# Editing a minibinder against a Rhizobiaceae nuclease

The target is a nuclease from Rhizobiaceae.

Target sequence: MLSMLMVCATLTVIDGDTVKCDGQKLRLLGQGIVDVRGIDTPELRTWKCEKERRLARIARARLKQLLAGEQVRIVAEGFDKTPDKRPLVNIYLSDGREVGSILLKEGFAREWRPHHKVNWCD

Starting binder: QKYGPKLNEEEAMAFLRNLVFNLGPKDFEKAERGEEELLGRIPEENRSFRAFIRAFFEEIYLDMAAQ

Predicted complex (target, then binder):
Amino acid sequence: MLSMLMVCATLTVIDGDTVKCDGQKLRLLGQGIVDVRGIDTPELRTWKCEKERRLARIARARLKQLLAGEQVRIVAEGFDKTPDKRPLVNIYLSDGREVGSILLKEGFAREWRPHHKVNWCD
Amino acid sequence: QKYGPKLNEEEAMAFLRNLVFNLGPKDFEKAERGEEELLGRIPEENRSFRAFIRAFFEEIYLDMAAQ
């Protein structure tokens, strides 16, 4: 699939790996490979322990802060395999850094792989 | 330096993550010491990031008080 530039009038943060572009949910890819590797952040709604909930709040807040006042470049690389078929995106800041990769380096995202659950509660 | 060498944003976020991993439900003293140390290690000119850190710790204190 060819990479597609997306333009959003309104971009809002849902959680650490999900944003809405004009009402459409986008999933952060973190410069991974569609269907092979991506990122996962702790769950805001379905957290399994208090540590996960706290980390989810940080991840969401950090993503919101990274995007604040930025003219970002959003590039869709494919779709996830869920029934929703959310676009999998890289979001680049003006300095060229990709937000999913920043969350990975900071420890608020972990590598996602098909059929591998991330456990934030260990 | 009172709190050690200055941190860039990546290092500061790693500090925050480790602190939060180790906070108990009502560890107010540990959270307050962590906030003080972390803010002391972020350059004063990085005002927007320091504001983010302060706002996040305020959320932590409110969450602890509600438990």

Every structure and outcome here is a computed prediction, and none has been tested in the lab.

## Helix 1 and the residues around the target's Arg54

The starting binder is the first template, meaning the best design so far. The first mutant combines F21N, L23T and M64E. The binder's Phe21 rests on the target's Leu55, Leu23 hydrogen-bonds through its backbone to target Arg54, and Met64 grazes that arginine.

This mutant comes out behind in the prediction. Asn21 lies against target Lys51, and Thr23 keeps the backbone bond. Glu64 forms salt bridges with target Arg53 and Arg54 but also approaches target Glu50. Repulsion there may offset the new pairing, though no single edit can be blamed.

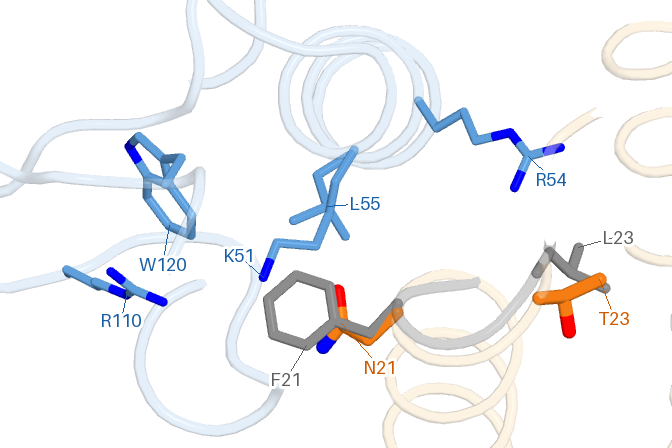
F21N and L23T near target Lys51, Arg54 and Leu55, with old side chains gray, new ones orange and target residues blue. Throughout, dashed lines are the polar contacts of just the one model drawn; the description keeps to bonds found in a majority of the models.

V20F enlarges the binder's Val20, which sits against the target's Arg54 and Ile58. The prediction puts it behind the template. Phe20 meets target Leu55 instead, while binder Leu16 loses target Ile58, binder Arg17 loses target Phe108, and binder Leu23 loses its backbone bond. The ring probably needs more room than this spot offers.

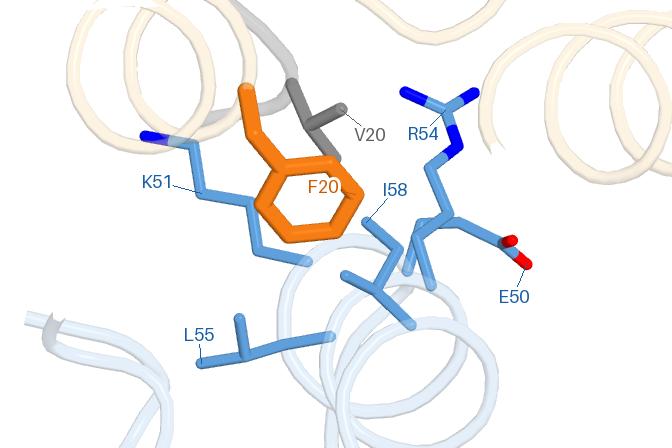
V20F beside target Arg54, Leu55 and Ile58.

E9W replaces the binder's Glu9, a salt-bridge partner of the target's Arg62. It comes out far behind, and the binder can no longer be placed reliably on the target. Losing the charge pair, adding a bulky ring, or both could be responsible.

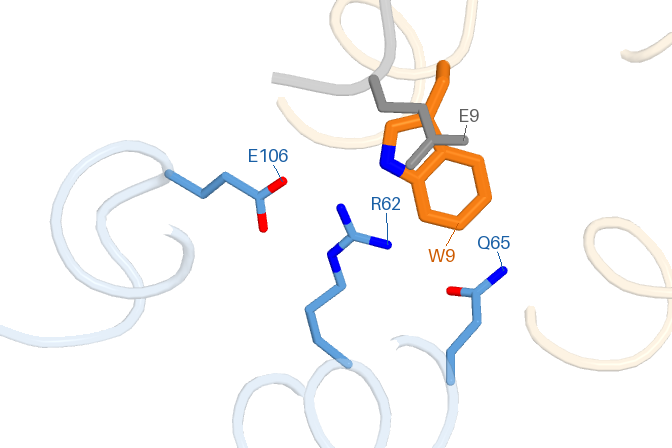
E9W with target Arg62, Gln65 and Glu106.

A14I extends the binder's Ala14, which only just reaches the target's Glu106. The mutant comes out ahead in the prediction and becomes the template. Ile14 settles against Glu106, although binder Leu16 slips off target Ile58. The larger side chain plausibly fills a gap beside the glutamate's carbon stem.

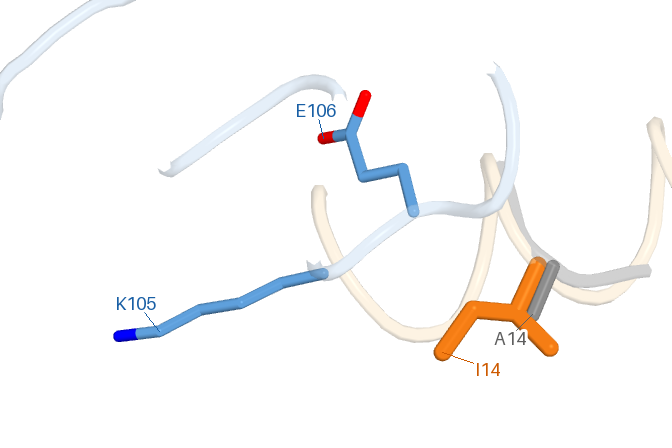
A14I next to target Lys105 and Glu106.

## Along helix 3

M64L changes the binder methionine that skims the target's Arg54. It comes out level with the template, so Met64 stays. Leucine makes the same faint contact, suggesting that neither side chain contributes much.

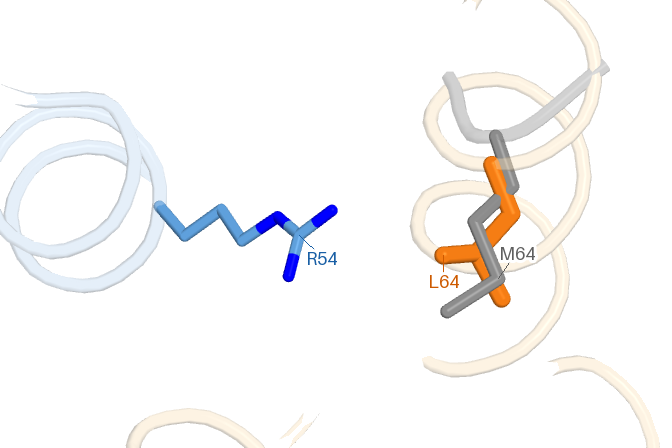
M64L near target Arg54.

F52Y adds a hydroxyl to the binder's Phe52, whose ring lies across the target's Ala61, Arg62 and Gln65. In the prediction it falls far behind. Tyr52 keeps Arg62 and Gln65 but loses Ala61, and binder Phe56 picks up Arg62. On this template, accommodating the polar hydroxyl may shift the ring unfavorably, but the contacts leave the size of the drop unexplained.

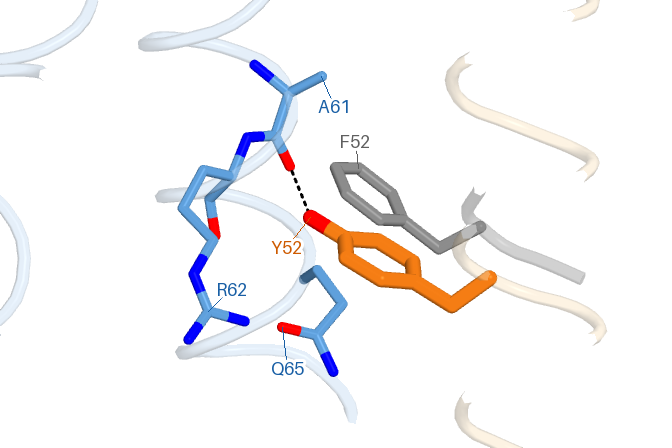
F52Y against target Ala61, Arg62 and Gln65.

## Helix 1 and the loop that follows

The next mutant pairs I14E with R17M. The binder's Ile14 leans on target Glu106, and its Arg17 lies over target Gly107 and Phe108. The pair comes out far behind. The new side chains keep those partners, binder Glu10 gains a salt bridge to target Lys105, and binder Phe21 gains a backbone hydrogen bond to target Lys51. Binder Phe52, however, loses target Arg62. Placing an acid against Glu106 may be costly, but its effect cannot be separated from the loss of arginine.

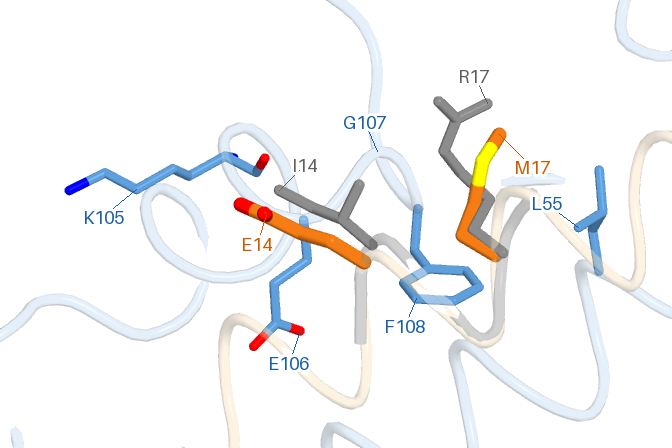
I14E and R17M near target Glu106, Gly107 and Phe108.

F21A and P25D also arrive together. In the current template, binder Phe21 touches the target's Lys51, Leu55 and Asp122, while binder Pro25 brushes target Arg54. This mutant comes out ahead, and both edits join the template. Ala21 retains only Lys51, Asp25 forms a salt bridge with Arg54, and binder Glu9 now nestles against target Arg62. An acid suits this basic patch, and a smaller residue at 21 may ease the fit, so either edit could account for the gain.

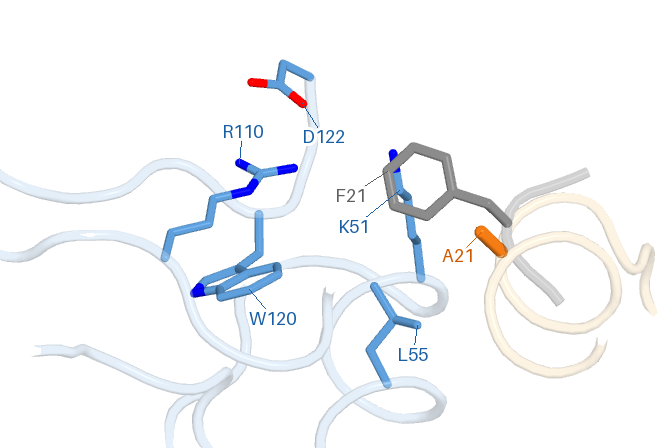
F21A with target Lys51, Leu55 and Asp122.

L16I reshapes the binder's Leu16, which in this template rests on the target's Ile58. It lands behind in the prediction. Ile16 still reaches Ile58, but binder Phe52 loses target Arg62. Branching closer to the backbone may disturb how the binder's helices sit together.

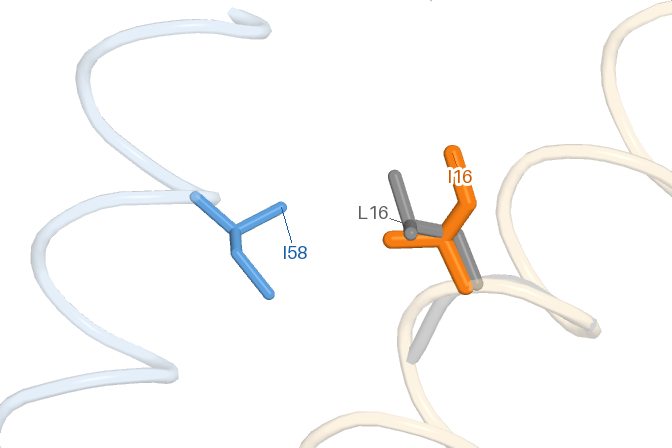
L16I beside target Ile58.

Next comes I14A with R17H. Binder Ile14 covers target Glu106, while binder Arg17 lies on target Gly107 and Phe108, hydrogen-bonds to the Gly107 backbone and sits near the like-charged target Arg110. The combination comes out far behind. His17 keeps the packing and hydrogen bond and, along with binder Val20, gains target Leu55. Ala14 hardly reaches Glu106, and binder Glu9 fits less snugly against target Arg62. Lost packing may matter, but this mutant alone cannot apportion the cost.

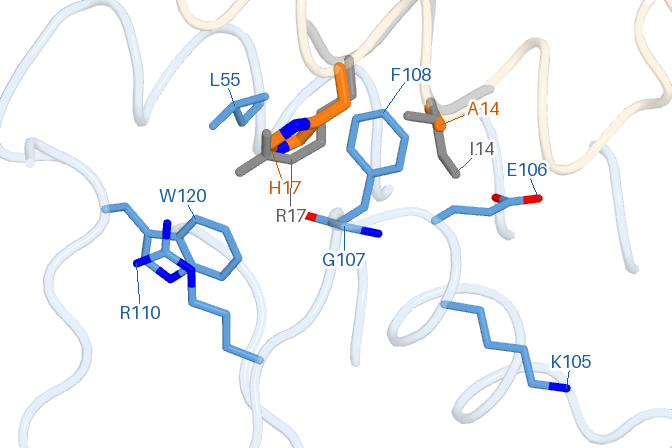
I14A and R17H among target Leu55, Glu106, Gly107, Phe108 and Arg110.

I14A alone trims the same side chain from target Glu106 while leaving binder Arg17 in place. It comes out behind, so Ile14 stays. Packing again thins at binder positions 9 and 14, and Arg17 moves its hydrogen bond from the target's Gly107 backbone to that of Glu106, leaving target Arg110. This supports a role for isoleucine's bulk, and the steeper drop of the double mutant suggests that R17H carries its own cost.

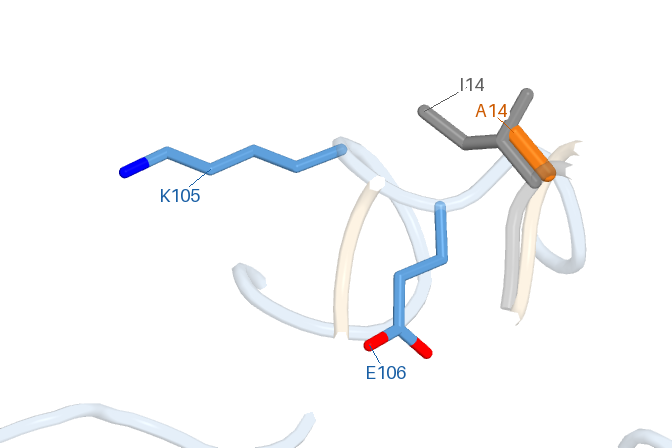
I14A next to target Lys105 and Glu106.

G24D puts an acid at the binder's Gly24, a loop residue now only lightly touching target Arg54. The prediction is essentially unchanged, and glycine is kept. Asp24 forms no salt bridge, so an opposite charge nearby seems insufficient without suitable geometry.

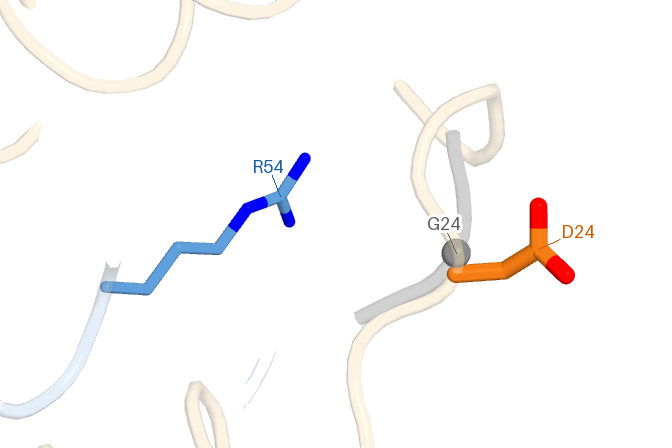
G24D near target Arg54.

M13L alters the binder's Met13, which tucks among the target's Arg62, Glu106 and Phe108. The mutant comes out far behind, with no dependable placement on the target. Leucine is also hydrophobic, but it is shorter and branched, and probably cannot follow methionine's flexible path between these residues.

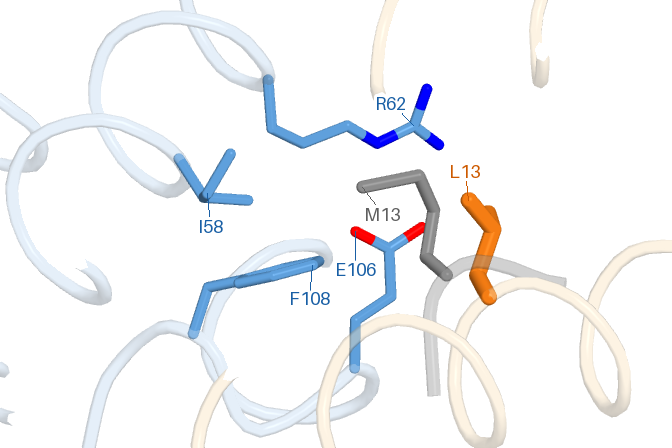
M13L amid target Ile58, Arg62, Glu106 and Phe108.

## Helix 3 opposite the target's Ala61 and Gln65

F52Y returns on a template that now carries F21A and P25D, with binder Phe52 still spanning target Ala61, Arg62 and Gln65. Here it comes out ahead in the prediction and is carried forward. Tyr52 holds only Gln65, but binder Val20 and Ala21 gain target Leu55. Binder Glu9 loses packing against target Arg62 and nears the like-charged target Glu106. The binder may be settling differently, in a way that the intervening edits permit. An edit's outcome can evidently reverse with its background.

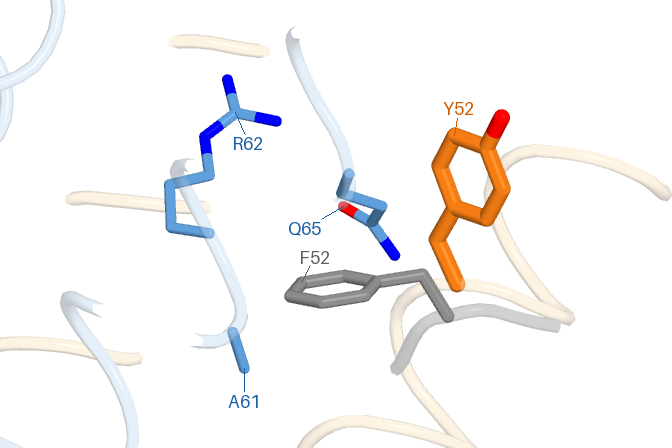
F52Y with target Ala61, Arg62 and Gln65.

The following mutant combines Y52F, F56L and L62A. Binder Tyr52 touches target Gln65, binder Phe56 spreads over target Ile58, Ala61, Arg62 and Gln65, and binder Leu62 has no consistent partner on the target. The trio comes out ahead and becomes the template.

Phe52 regains Ala61 and Arg62, while Leu56 merely skims Ile58 and Ala61. Binder Gly24 recovers a backbone hydrogen bond to target Arg54, though binder Ala21 and Ile60 lose target Leu55 and Ile58, respectively. Binder Glu9 leaves target Glu106 as binder Asp63 approaches target Glu50. A smaller residue at 56 might let Phe52 seat better, but the edits' contributions are not separated.

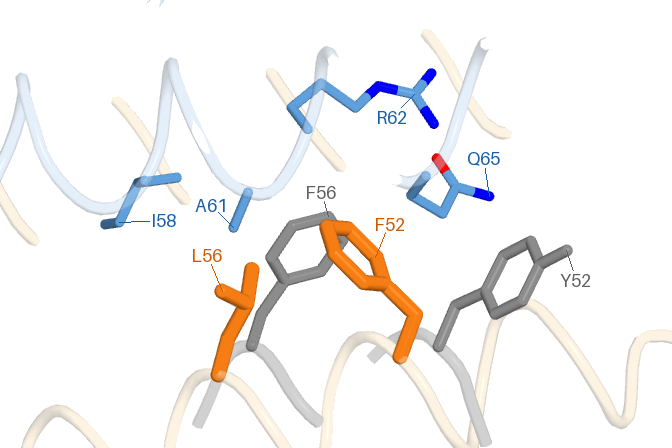
Y52F and F56L facing target Ile58, Ala61, Arg62 and Gln65.

## The middle of helix 1 and the C-terminus

L16R introduces a charge at the binder's Leu16, now in only glancing contact with target Ile58. The prediction places it far behind and yields no trustworthy arrangement of the complex. Leucine may support the binder's own fold, or arginine may fit poorly beside a hydrophobic patch flanked by target arginines.

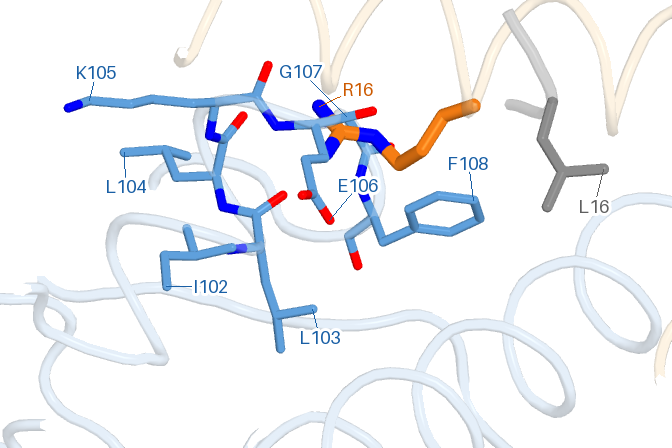
The L16R mutant laid onto the template's pose, with target residues Ile102 through Phe108.

Q67Y replaces the binder's terminal Gln67, which hydrogen-bonds to the target's Glu50. It comes out about even and is not kept. Tyr67 lies against target Arg53, and binder Ile60 regains target Ile58. Binder Asp63 leaves Glu50 and pairs with target Arg54, while binder Asp25 moves near Glu50. These gains and losses may simply cancel.

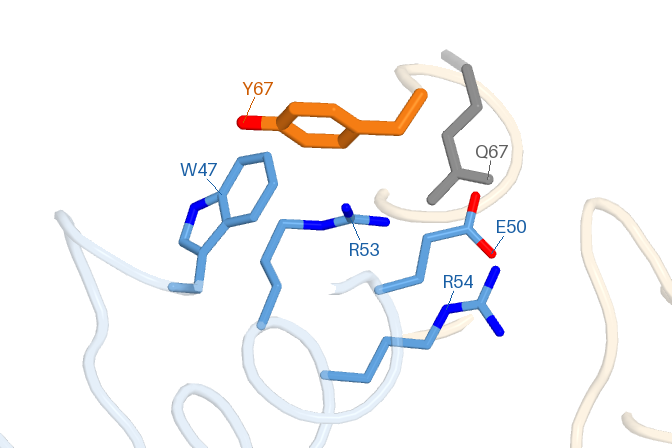
Q67Y near target Trp47, Glu50, Arg53 and Arg54.

## The interface as a whole

The best design carries A14I, F21A, P25D, F56L and L62A. It comes out far ahead of the starting binder, with a confidently predicted interface.

Final binder: QKYGPKLNEEEAMIFLRNLVANLGDKDFEKAERGEEELLGRIPEENRSFRAFIRALFEEIYADMAAQ

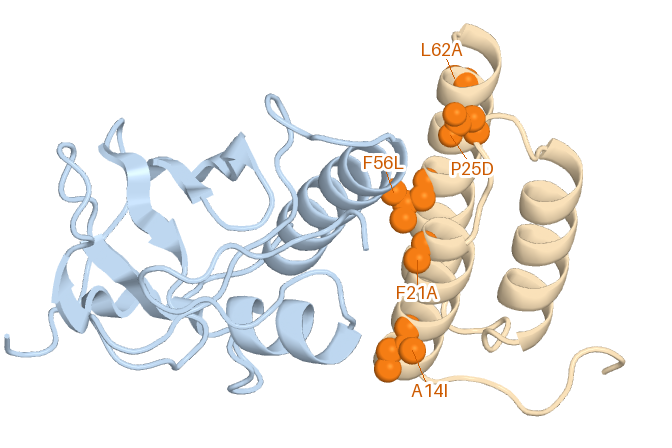
The final complex, with the target pale blue, the binder pale orange and side chains that differ from the start as orange spheres.

Around the target's Arg62 and Glu106 to Phe108, the predictions favor a binder whose helix 1 supplies an acid at 9, a flexible methionine at 13, isoleucine's hydrophobic bulk at 14, and an arginine at 17 that reaches the target's Gly107 backbone. Leucine is preferred at binder position 16, despite its light contact.

Across the target's Lys51, Arg54, Leu55 and Ile58, they favor a compact valine at binder position 20 and a loop whose backbone at 23 and 24 hydrogen-bonds to Arg54. Binder Ala21 and Asp25 are supported only as a pair, and the Asp25 salt bridge is not among the final contacts. The target's Ala61, Arg62 and Gln65 take an aromatic ring from binder position 52, with the choice of phenylalanine or tyrosine depending on the rest of the design.

The predictions disfavor large rings at binder positions 9 and 20, leucine at 13, alanine at 14, and isoleucine or arginine at 16. They also caution against judging a design by its salt bridges, since mutants that gain them can still come out behind.